A binder for this site on the DUF5615 domain-containing protein from a Chloroflexota bacterium has to satisfy two kinds of chemistry at once. A helix and the loop after it present amides, a hydroxyl and an acid, which need hydrogen-bond partners when water is displaced. Beside them, a strand and the chain's tail expose greasy and aromatic side chains. No binding is measured here: every structure and effect comes from a predictive model.

Target sequence: MKIYLDDCAYSKRLKRQLEAAGHQVQTPFDAGLSGQPDDVHLGYAAEHGWALLTYNADDFITLHEQSSAHAGLLIVCQDADMTKNMRYADIVQVVQNLAASDVPIAGQLYVLNYWKW

Starting nanobody: QVQLVESGGGLVQAGGSLRLSCTASGYTDSIVGTAWYRQAPGKERELVAAITRDGRTNYADSVKGRFTISRDNTKNTVSLQMDSLKPEDTAVYYCNAKVLTATGYYPDDFWGQGTQVTVSS

A model of the two together, with the target as the first chain:
């Protein structure tokens, strides 16, 4: 899967694990878009066929409900109780499972926390 | 709605084999993955094995190399071949299907009624 890691979700370790699993990964830094608003990131990802992965659920859910013209949104929800959060390996496993599920990614929003296997 | 029916449970000697089957009916086109879970008395339900629509598999470490999950594309059936069974594998085994909803944000989870597997020493 082609994945655009939003700044709030970026980790060198997460990027490396996604790439090791066979995904292509781009970041706002790679695109020259560091510090830009969420709609700019989503517009860029949509134009270039990148599914956008983010921890910023509220803003991207709002954007999705305004327009589903994107290449996919992958939301990771964070909890104040860190024991409830997805580890990087969990994120990678869910992304791989969705990619292997023959489900539409383009135009769709997935809350990855609820897609764990 | 999706309905899941398990079969193939029973009593077996340690070192023996069983094959569980899970047949799905209803709105099966929306199933994105099927899994086997198990629950032993006094324990939490745990994932045993899962298979995606495209055939990607995952296994619990405790069953790797002994259990094989497979899907029959023609019968809406997912099977769990359980070899080299141990008394520790004794549990109720549940079939689970994750179903894509209209919004896609959250899956629906559907569960079978469970089938007892008992491994005697």
């Amino acid at each position: 899967m082609k994945i655009y890691l939003d700044d709030c979700a970026y980790s060198k370790r997460l990027k490396r694990q996604l790439e090791a699993a066979g995904h292509q990964v781009q970041t706002p830094f790679d695109a020259g878009l560091s510090g830009q608003p969420d709609d700019v990131h989503l517009g860029y990802a949509a134009e270039h066929g990148w599914a956008l992965l983010t921890y910023n659920a509220d803003d991207f859910i709002t954007l999705h409900e305004q327009s589903s013209a994107h290449a996919g949104l992958l939301i990771v929800c964070q909890d104040a109780d860190m024991t409830k959060n997805m580890r990087y390996a969990d994120i990678v496993q869910v992304v791989q499972n969705l990619a292997a599920s023959d489900v539409p990614i383009a135009g769709q929003l997935y809350v990855l926390n609820y897609w764990k296997w | 709605q999706v309905q899941l029916v398990e079969s193939g449970g029973g009593l077996v000697q340690a070192g023996g084999s069983l094959r569980l089957s899970c047949t799905a009916s209803g709105y099966t086109d929306s199933i994105v993955g099927t899994a086997w879970y198990r629950q032993a008395p006094g324990k939490e339900r745990e994932l045993v094995a899962a298979i995606t629509r495209d055939g990607r598999t995952n296994y619990a470490d405790s069953v790797k190399g002994r259990f094989t999950i497979s899907r029959d594309n023609t019968k809406n059936t997912v099977s769990l071949q359980m070899d080299s069974l141990k008394p520790e594998d004794t549990a109720v085994y549940y079939c689970n299907a994750k179903v894509l909803t209209a919004t896609g944000y959250y899956p629906d989870d559907f569960w079978g009624q469970g089938t007892q597997v008992t491994v005697s020493s």

Residues are numbered sequentially along each chain, not by an antibody scheme. All edits are in the binder, and each mutant is built on and compared with the incumbent, the best design so far.

## Mutant 1: Tyr105Asp

The binder's Tyr105, in CDR3, packs against the target's His64 and Leu109 and hydrogen-bonds with Val111 and Trp115 through its backbone. The predicted effect of Tyr105Asp on binding is strongly negative. The model cannot place this mutant reliably. Aspartate keeps the backbone groups, but probably makes a poor substitute for a ring lying against leucine.

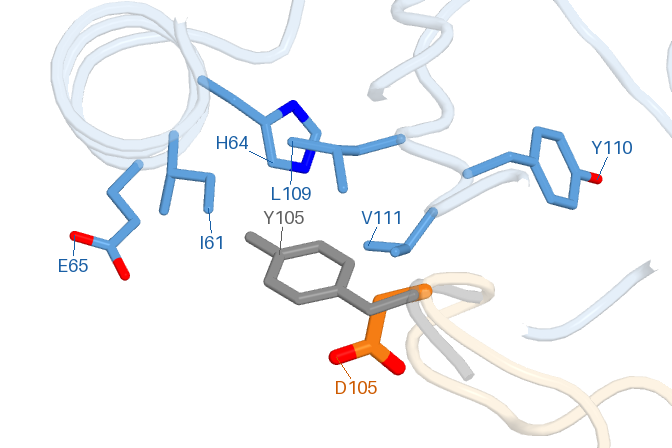
Tyr105Asp near the target's His64, Leu109 and Val111, with the old side chain gray, the new one orange and target residues blue. Throughout, dashed lines are the polar contacts of just the one model drawn; some don't hold up in repeat predictions, and the text doesn't count them.

## Mutant 2: Arg56Gln/Lys98Ile/Leu100Trp

In CDR2, Arg56 rests on the target's Gln96 and Ala100 and hydrogen-bonds to Asn97. In CDR3, Lys98 and Leu100 both meet the target's Trp115, and Lys98 also reaches Trp117. Under these three edits, predicted affinity moves downward. No dependable pose emerges, and the loss cannot be assigned to any one edit.

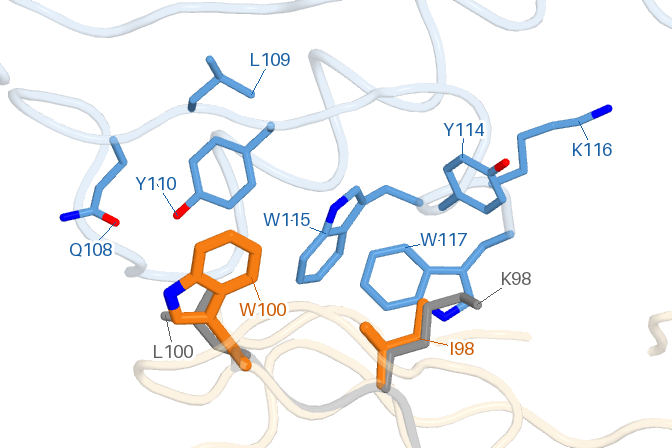
Leu100Trp and Lys98Ile laid onto the earlier design's pose, near the target's Tyr110, Trp115 and Trp117.

## Mutant 3: Arg56Tyr

Here Arg56 alone changes, at its contact with the target's Gln96, Asn97 and Ala100. Modelled recognition of the target is about equal to the incumbent's. Tyrosine keeps the packing and hydrogen-bonds to the target's Gln93 instead of Asn97, while the binder's Asn58 also loses its bond to Asn97. A positive charge seems dispensable here.

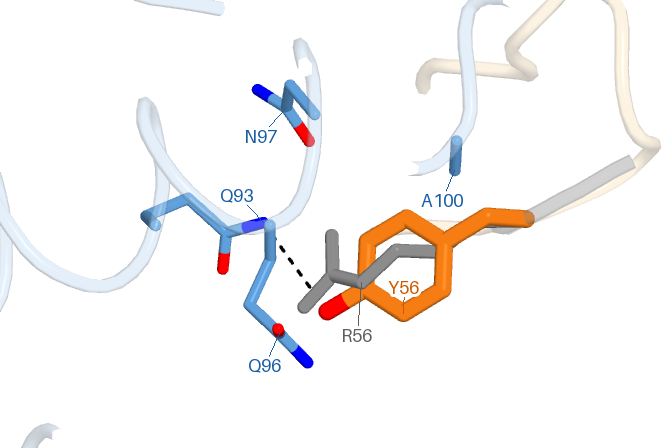
Arg56Tyr beside the target's Gln93, Gln96, Asn97 and Ala100.

## Mutant 4: Leu100Trp

The binder's Leu100 lies against the target's Trp115. On its own, Leu100Trp leaves the predicted stability of the complex essentially unchanged. The indole adds contacts with the target's Val103, Pro104 and Tyr110, including a hydrogen bond to Tyr110. Elsewhere, binder Val32 and Asn58 gain contacts, but Thr52 and Asn58 lose hydrogen bonds to the helix, so gains and losses may cancel. This edit alone does not account for mutant 2.

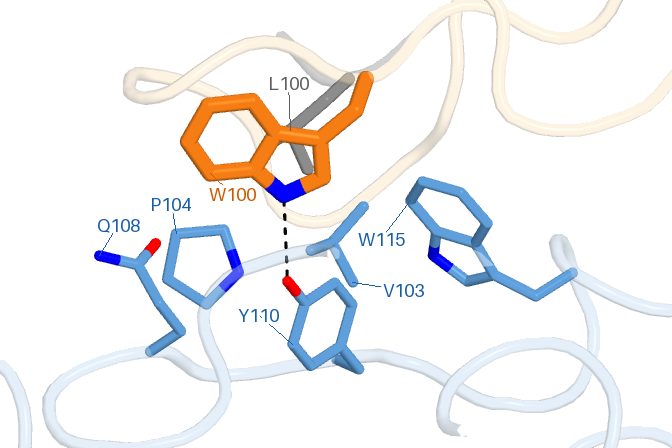
Leu100Trp among the target's Val103, Pro104, Tyr110 and Trp115.

## Mutant 5: Asp54Ser

Asp54, in CDR2, packs on the target's Ala100, shares a backbone hydrogen bond with it, and sits near the like-charged Asp102. In the Asp54Ser mutant, computed recognition is intact but no better. Serine keeps the Ala100 contacts, adds a hydrogen bond to that backbone and removes the charge. The repulsion apparently costs little.

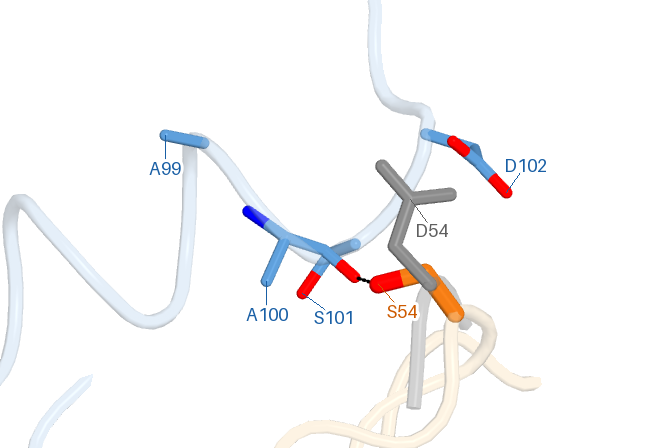
Asp54Ser next to the target's Ala100 and Asp102.

## Mutant 6: Thr52Asp

Thr52, in CDR2, sits on the target's Asn97 and Ala100 and hydrogen-bonds to the Ala100 backbone. The Thr52Asp mutant is modelled to bind far less favorably than the incumbent, and its placement is uncertain. A carboxylate pressed against the helix would probably shed water without finding adequate partners.

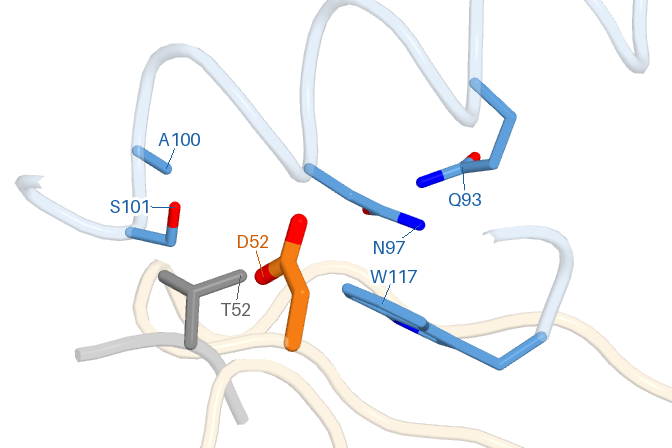
Thr52Asp facing the target's Asn97, Ala100 and Ser101.

## Mutant 7: Thr103Lys

Thr103, in CDR3, only grazes the target's Gln108. The predicted effect of Thr103Lys is neutral. Lysine brushes the target's Gln108 and Leu109 and probably remains mostly in water, where its charge matters little.

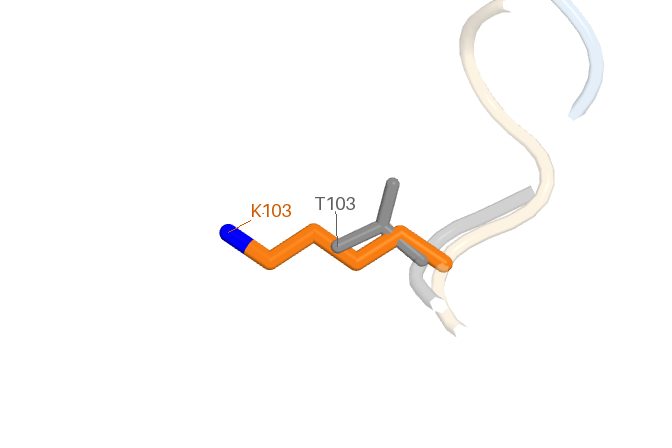
Thr103Lys, with no target residue close enough to be drawn.

## Mutant 8: Thr52Tyr

This edit puts a phenol in place of the threonine that contacts the target's Asn97 and Ala100. Under Thr52Tyr, expected affinity moves downward. There is no trustworthy pose to inspect, so ring size, the distant hydroxyl and loss of threonine's hydrogen bond all remain possible causes.

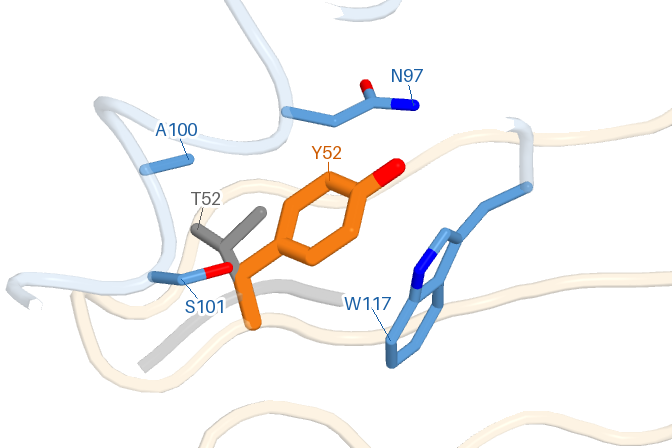
Thr52Tyr near the target's Asn97, Ala100 and Trp117.

## Mutant 9: Ala50Val

Ala50, in CDR2, packs against the target's last residue, Trp117. In the Ala50Val mutant, predicted recognition is much poorer than in the incumbent. The model finds no convincing docking, which suggests that two extra methyl groups take space the indole needs.

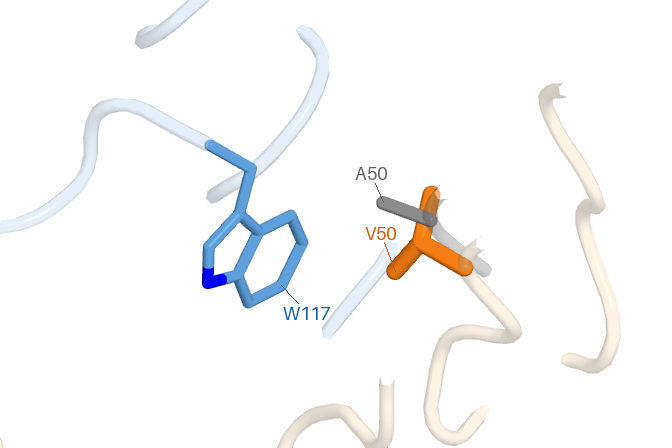
Ala50Val against the target's Trp117.

## Mutant 10: Gly33Ile

Gly33, in CDR1, makes only glancing contact with the target's Trp117. Gly33Ile is predicted to destabilize the complex severely, and the pose is unresolved. A branched side chain may crowd the tryptophan or strain a backbone suited to glycine.

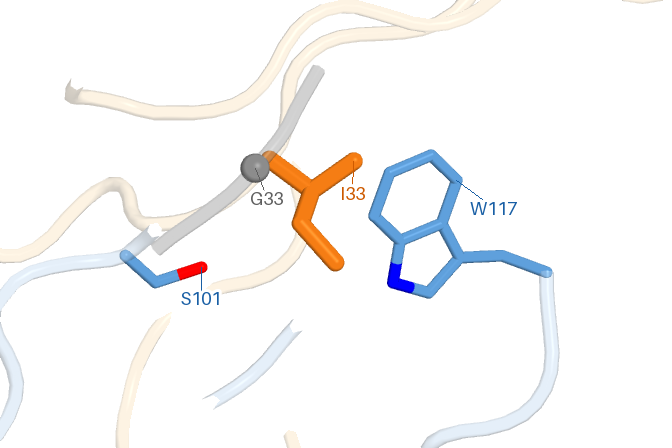
Gly33Ile near the target's Ser101 and Trp117.

## Mutant 11: Ala35Leu

Ala35, also in CDR1, lightly touches the target's Trp117. With Ala35Leu, computed recognition is far poorer, again without a reliable pose. Together, the results at binder positions 33, 35 and 50 suggest that small residues form a hollow for the indole, which added bulk would fill.

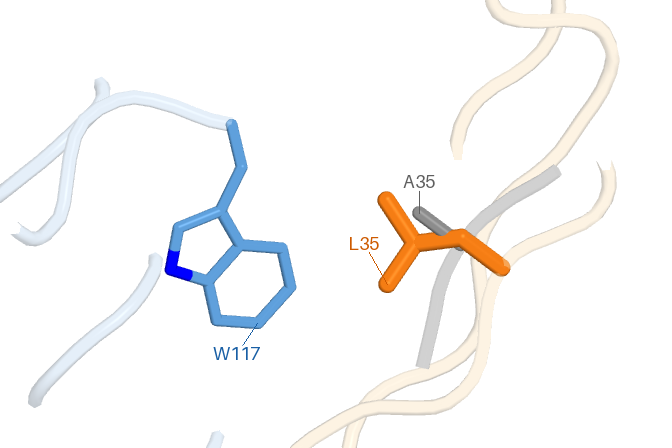
Ala35Leu beside the target's Trp117.

## Mutant 12: Val32Ile

Val32, in CDR1, packs on the target's Val103 and Trp115, and its backbone hydrogen-bonds to Ser101. The Val32Ile mutant is modelled to bind less favorably than the incumbent. Its position on the target is unsettled, but a loss from one added carbon implies a snug fit.

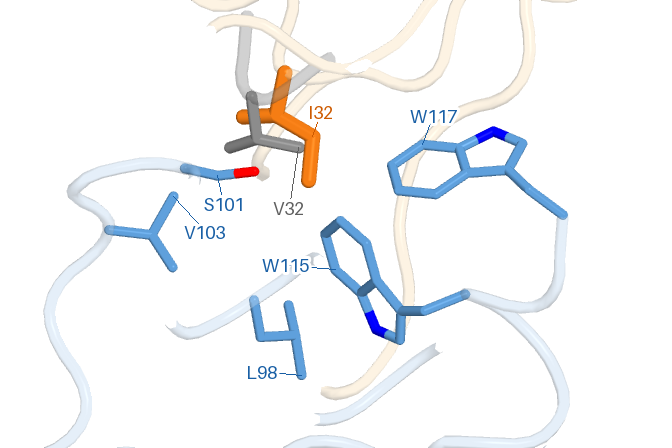
Val32Ile among the target's Ser101, Val103 and Trp115.

## Mutant 13: Gly104Phe

Gly104, in CDR3, skims the target's Leu109, Tyr110 and Trp115. The predicted effect of Gly104Phe is negative, and no secure pose results. Glycine may let the loop approach the target's strand closely enough for neighboring Tyr105 to make its backbone bonds.

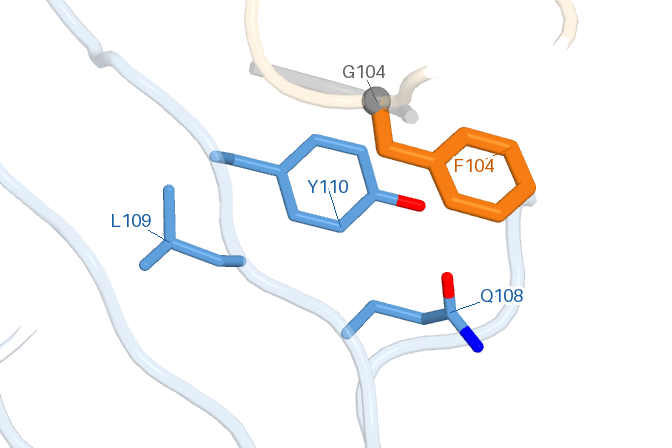
Gly104Phe alongside the target's Gln108, Leu109 and Tyr110.

## Mutant 14: Thr52Phe/Leu100Ile/Ala102Pro

The binder's Thr52 contacts the target's Asn97 and Ala100, Leu100 meets Trp115, and Ala102, in CDR3, has no steady partner. Under these edits, predicted affinity moves upward, and the mutant becomes the incumbent.

Phe52 gives up threonine's hydrogen bond but keeps the helix packing and reaches the target's Trp117. Ile100 touches the target's Tyr110 and Trp115, while Pro102 grazes Gln108 and may stiffen the loop. Elsewhere, binder Val32 trades Val103 for Ser101, Tyr105 gains packing on Val111, and Arg56 loses its contacts with Gln96 and Asn97. No single edit can take the credit. Still, a ring can fit at position 52, hinting that tyrosine's hydroxyl was the difficulty in mutant 8, although the accompanying edits could also matter.

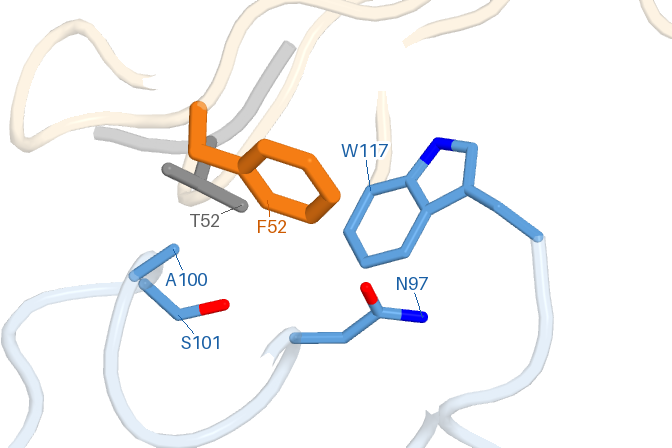
Thr52Phe with the target's Asn97, Ala100 and Trp117.

## Mutant 15: Asp54Asn

The incumbent's Asp54 still packs on the target's Ala100 and pairs with its backbone. In the Asp54Asn mutant, predicted recognition is improved, and the edit is carried forward. The contacts are unchanged and do not explain the gain. A neutral amide may suit the vicinity of the target's Asp102, but serine brought no benefit in the earlier design, so charge removal is at most a partial explanation.

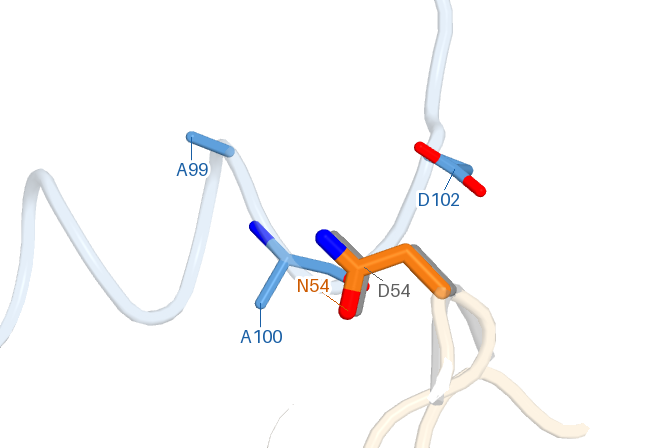
Asp54Asn near the target's Ala99, Ala100 and Asp102.

## Mutant 16: Ile100Leu

The binder's Ile100 rests on the target's Tyr110 and Trp115, and this edit restores the starting residue. Ile100Leu is predicted to stabilize the complex and is kept. Leucine retains both contacts and adds the target's Val103, perhaps because it branches farther from the backbone. Mutant 14 therefore probably owed its gain to one or both of its other edits.

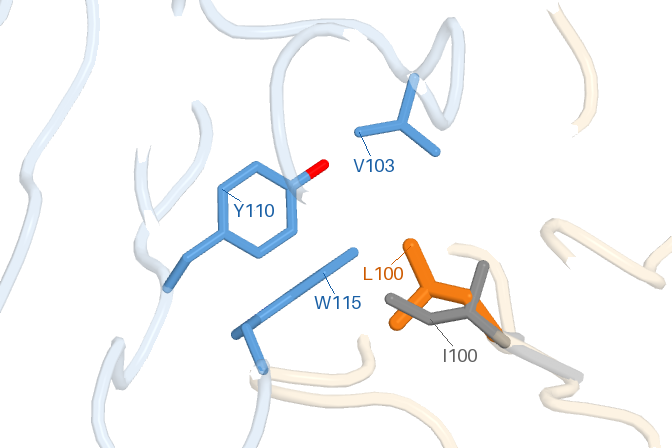
Ile100Leu among the target's Val103, Tyr110 and Trp115.

## Mutant 17: Arg53Val

Arg53, in CDR2, lies against the target's Ser101 and Asp102 and hydrogen-bonds to the Asp102 backbone. With Arg53Val, modelled recognition is far poorer, so arginine stays. Valine keeps the packing but loses that bond and the positive charge beside the acid. Across the interface, binder Tyr105 loses its Val111 packing and its bond to Trp115, though it gains His64 and Val32 gains Trp115. Arginine may help hold the whole binder in register.

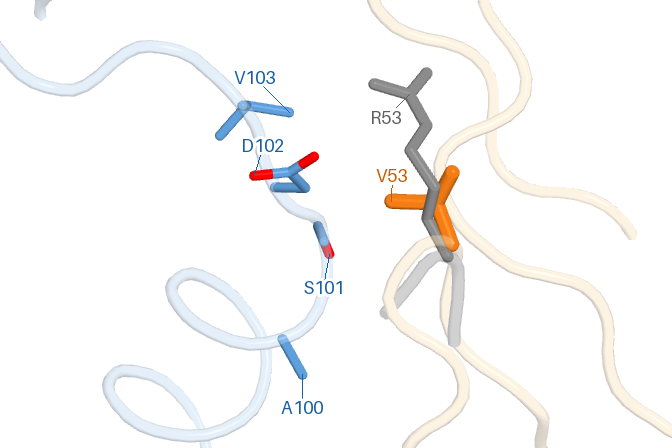
Arg53Val facing the target's Ser101 and Asp102.

## Mutant 18: Asn58Asp

In the incumbent, Asn58 of CDR2 has only a faint contact with the target's Gln93. The Asn58Asp mutant is predicted to bind more favorably and becomes the incumbent. Aspartate touches the target's Asn97 just as faintly, so its contacts do not account for the improvement.

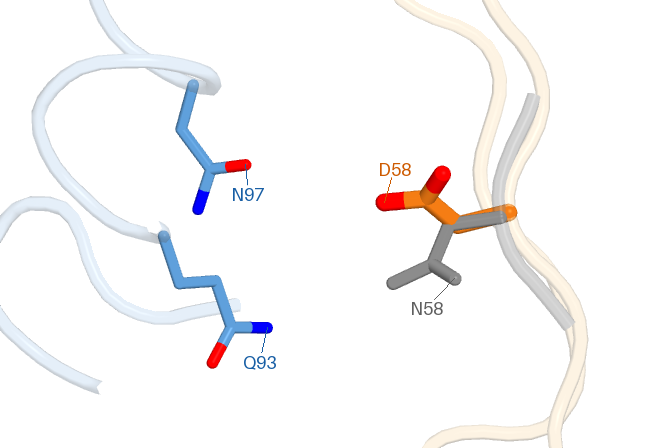
Asn58Asp near the target's Gln93 and Asn97.

## What this target wants

The best design is mutant 18, which carries Thr52Phe/Asp54Asn/Asn58Asp/Ala102Pro. It has a confidently modelled interface and is predicted to bind far better than the starting nanobody.

Final sequence: QVQLVESGGGLVQAGGSLRLSCTASGYTDSIVGTAWYRQAPGKERELVAAIFRNGRTDYADSVKGRFTISRDNTKNTVSLQMDSLKPEDTAVYYCNAKVLTPTGYYPDDFWGQGTQVTVSS

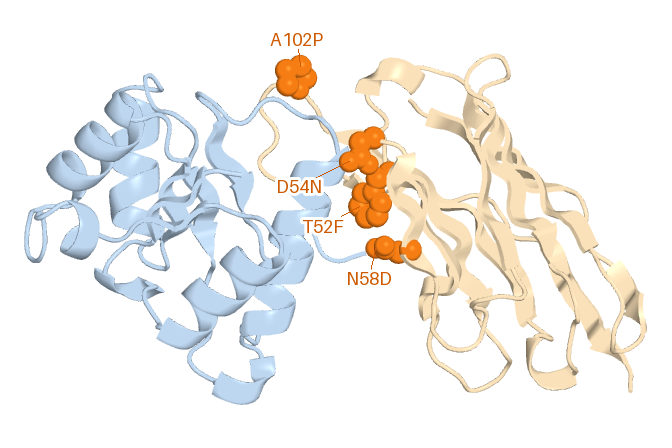
The whole final complex, with the target pale blue, the binder pale orange and side chains that differ from the start as orange spheres.

The predictions favor a close-fitting hollow for the target's Trp117. Binder Gly33, Ala35 and Ala50 leave room, while framework Leu47, Phe52 and Lys98 pack around it. Along the target's helix and following loop, they favor Arg53 bonded to the Asp102 backbone, Asn54 paired with Ala100, and aspartate at binder position 58. Arg56 again bonds to the target's Asn97 in the final design, and also to the Gln96 backbone, although tyrosine served about as well earlier.

On the greasy side, the predictions favor valine at binder position 32 and leucine at 100, both against the target's Val103. Gly104 and Tyr105 follow the target's strand, with Tyr106 and Pro107 covering Trp115. Phe52 and Pro102 belong to the favored combination, though neither was tested alone.

The changes to avoid, by these predictions, are extra bulk at binder positions 32, 33, 35, 50 and 104, aspartate at 52 or 105, tyrosine at 52, and a short apolar residue at 53.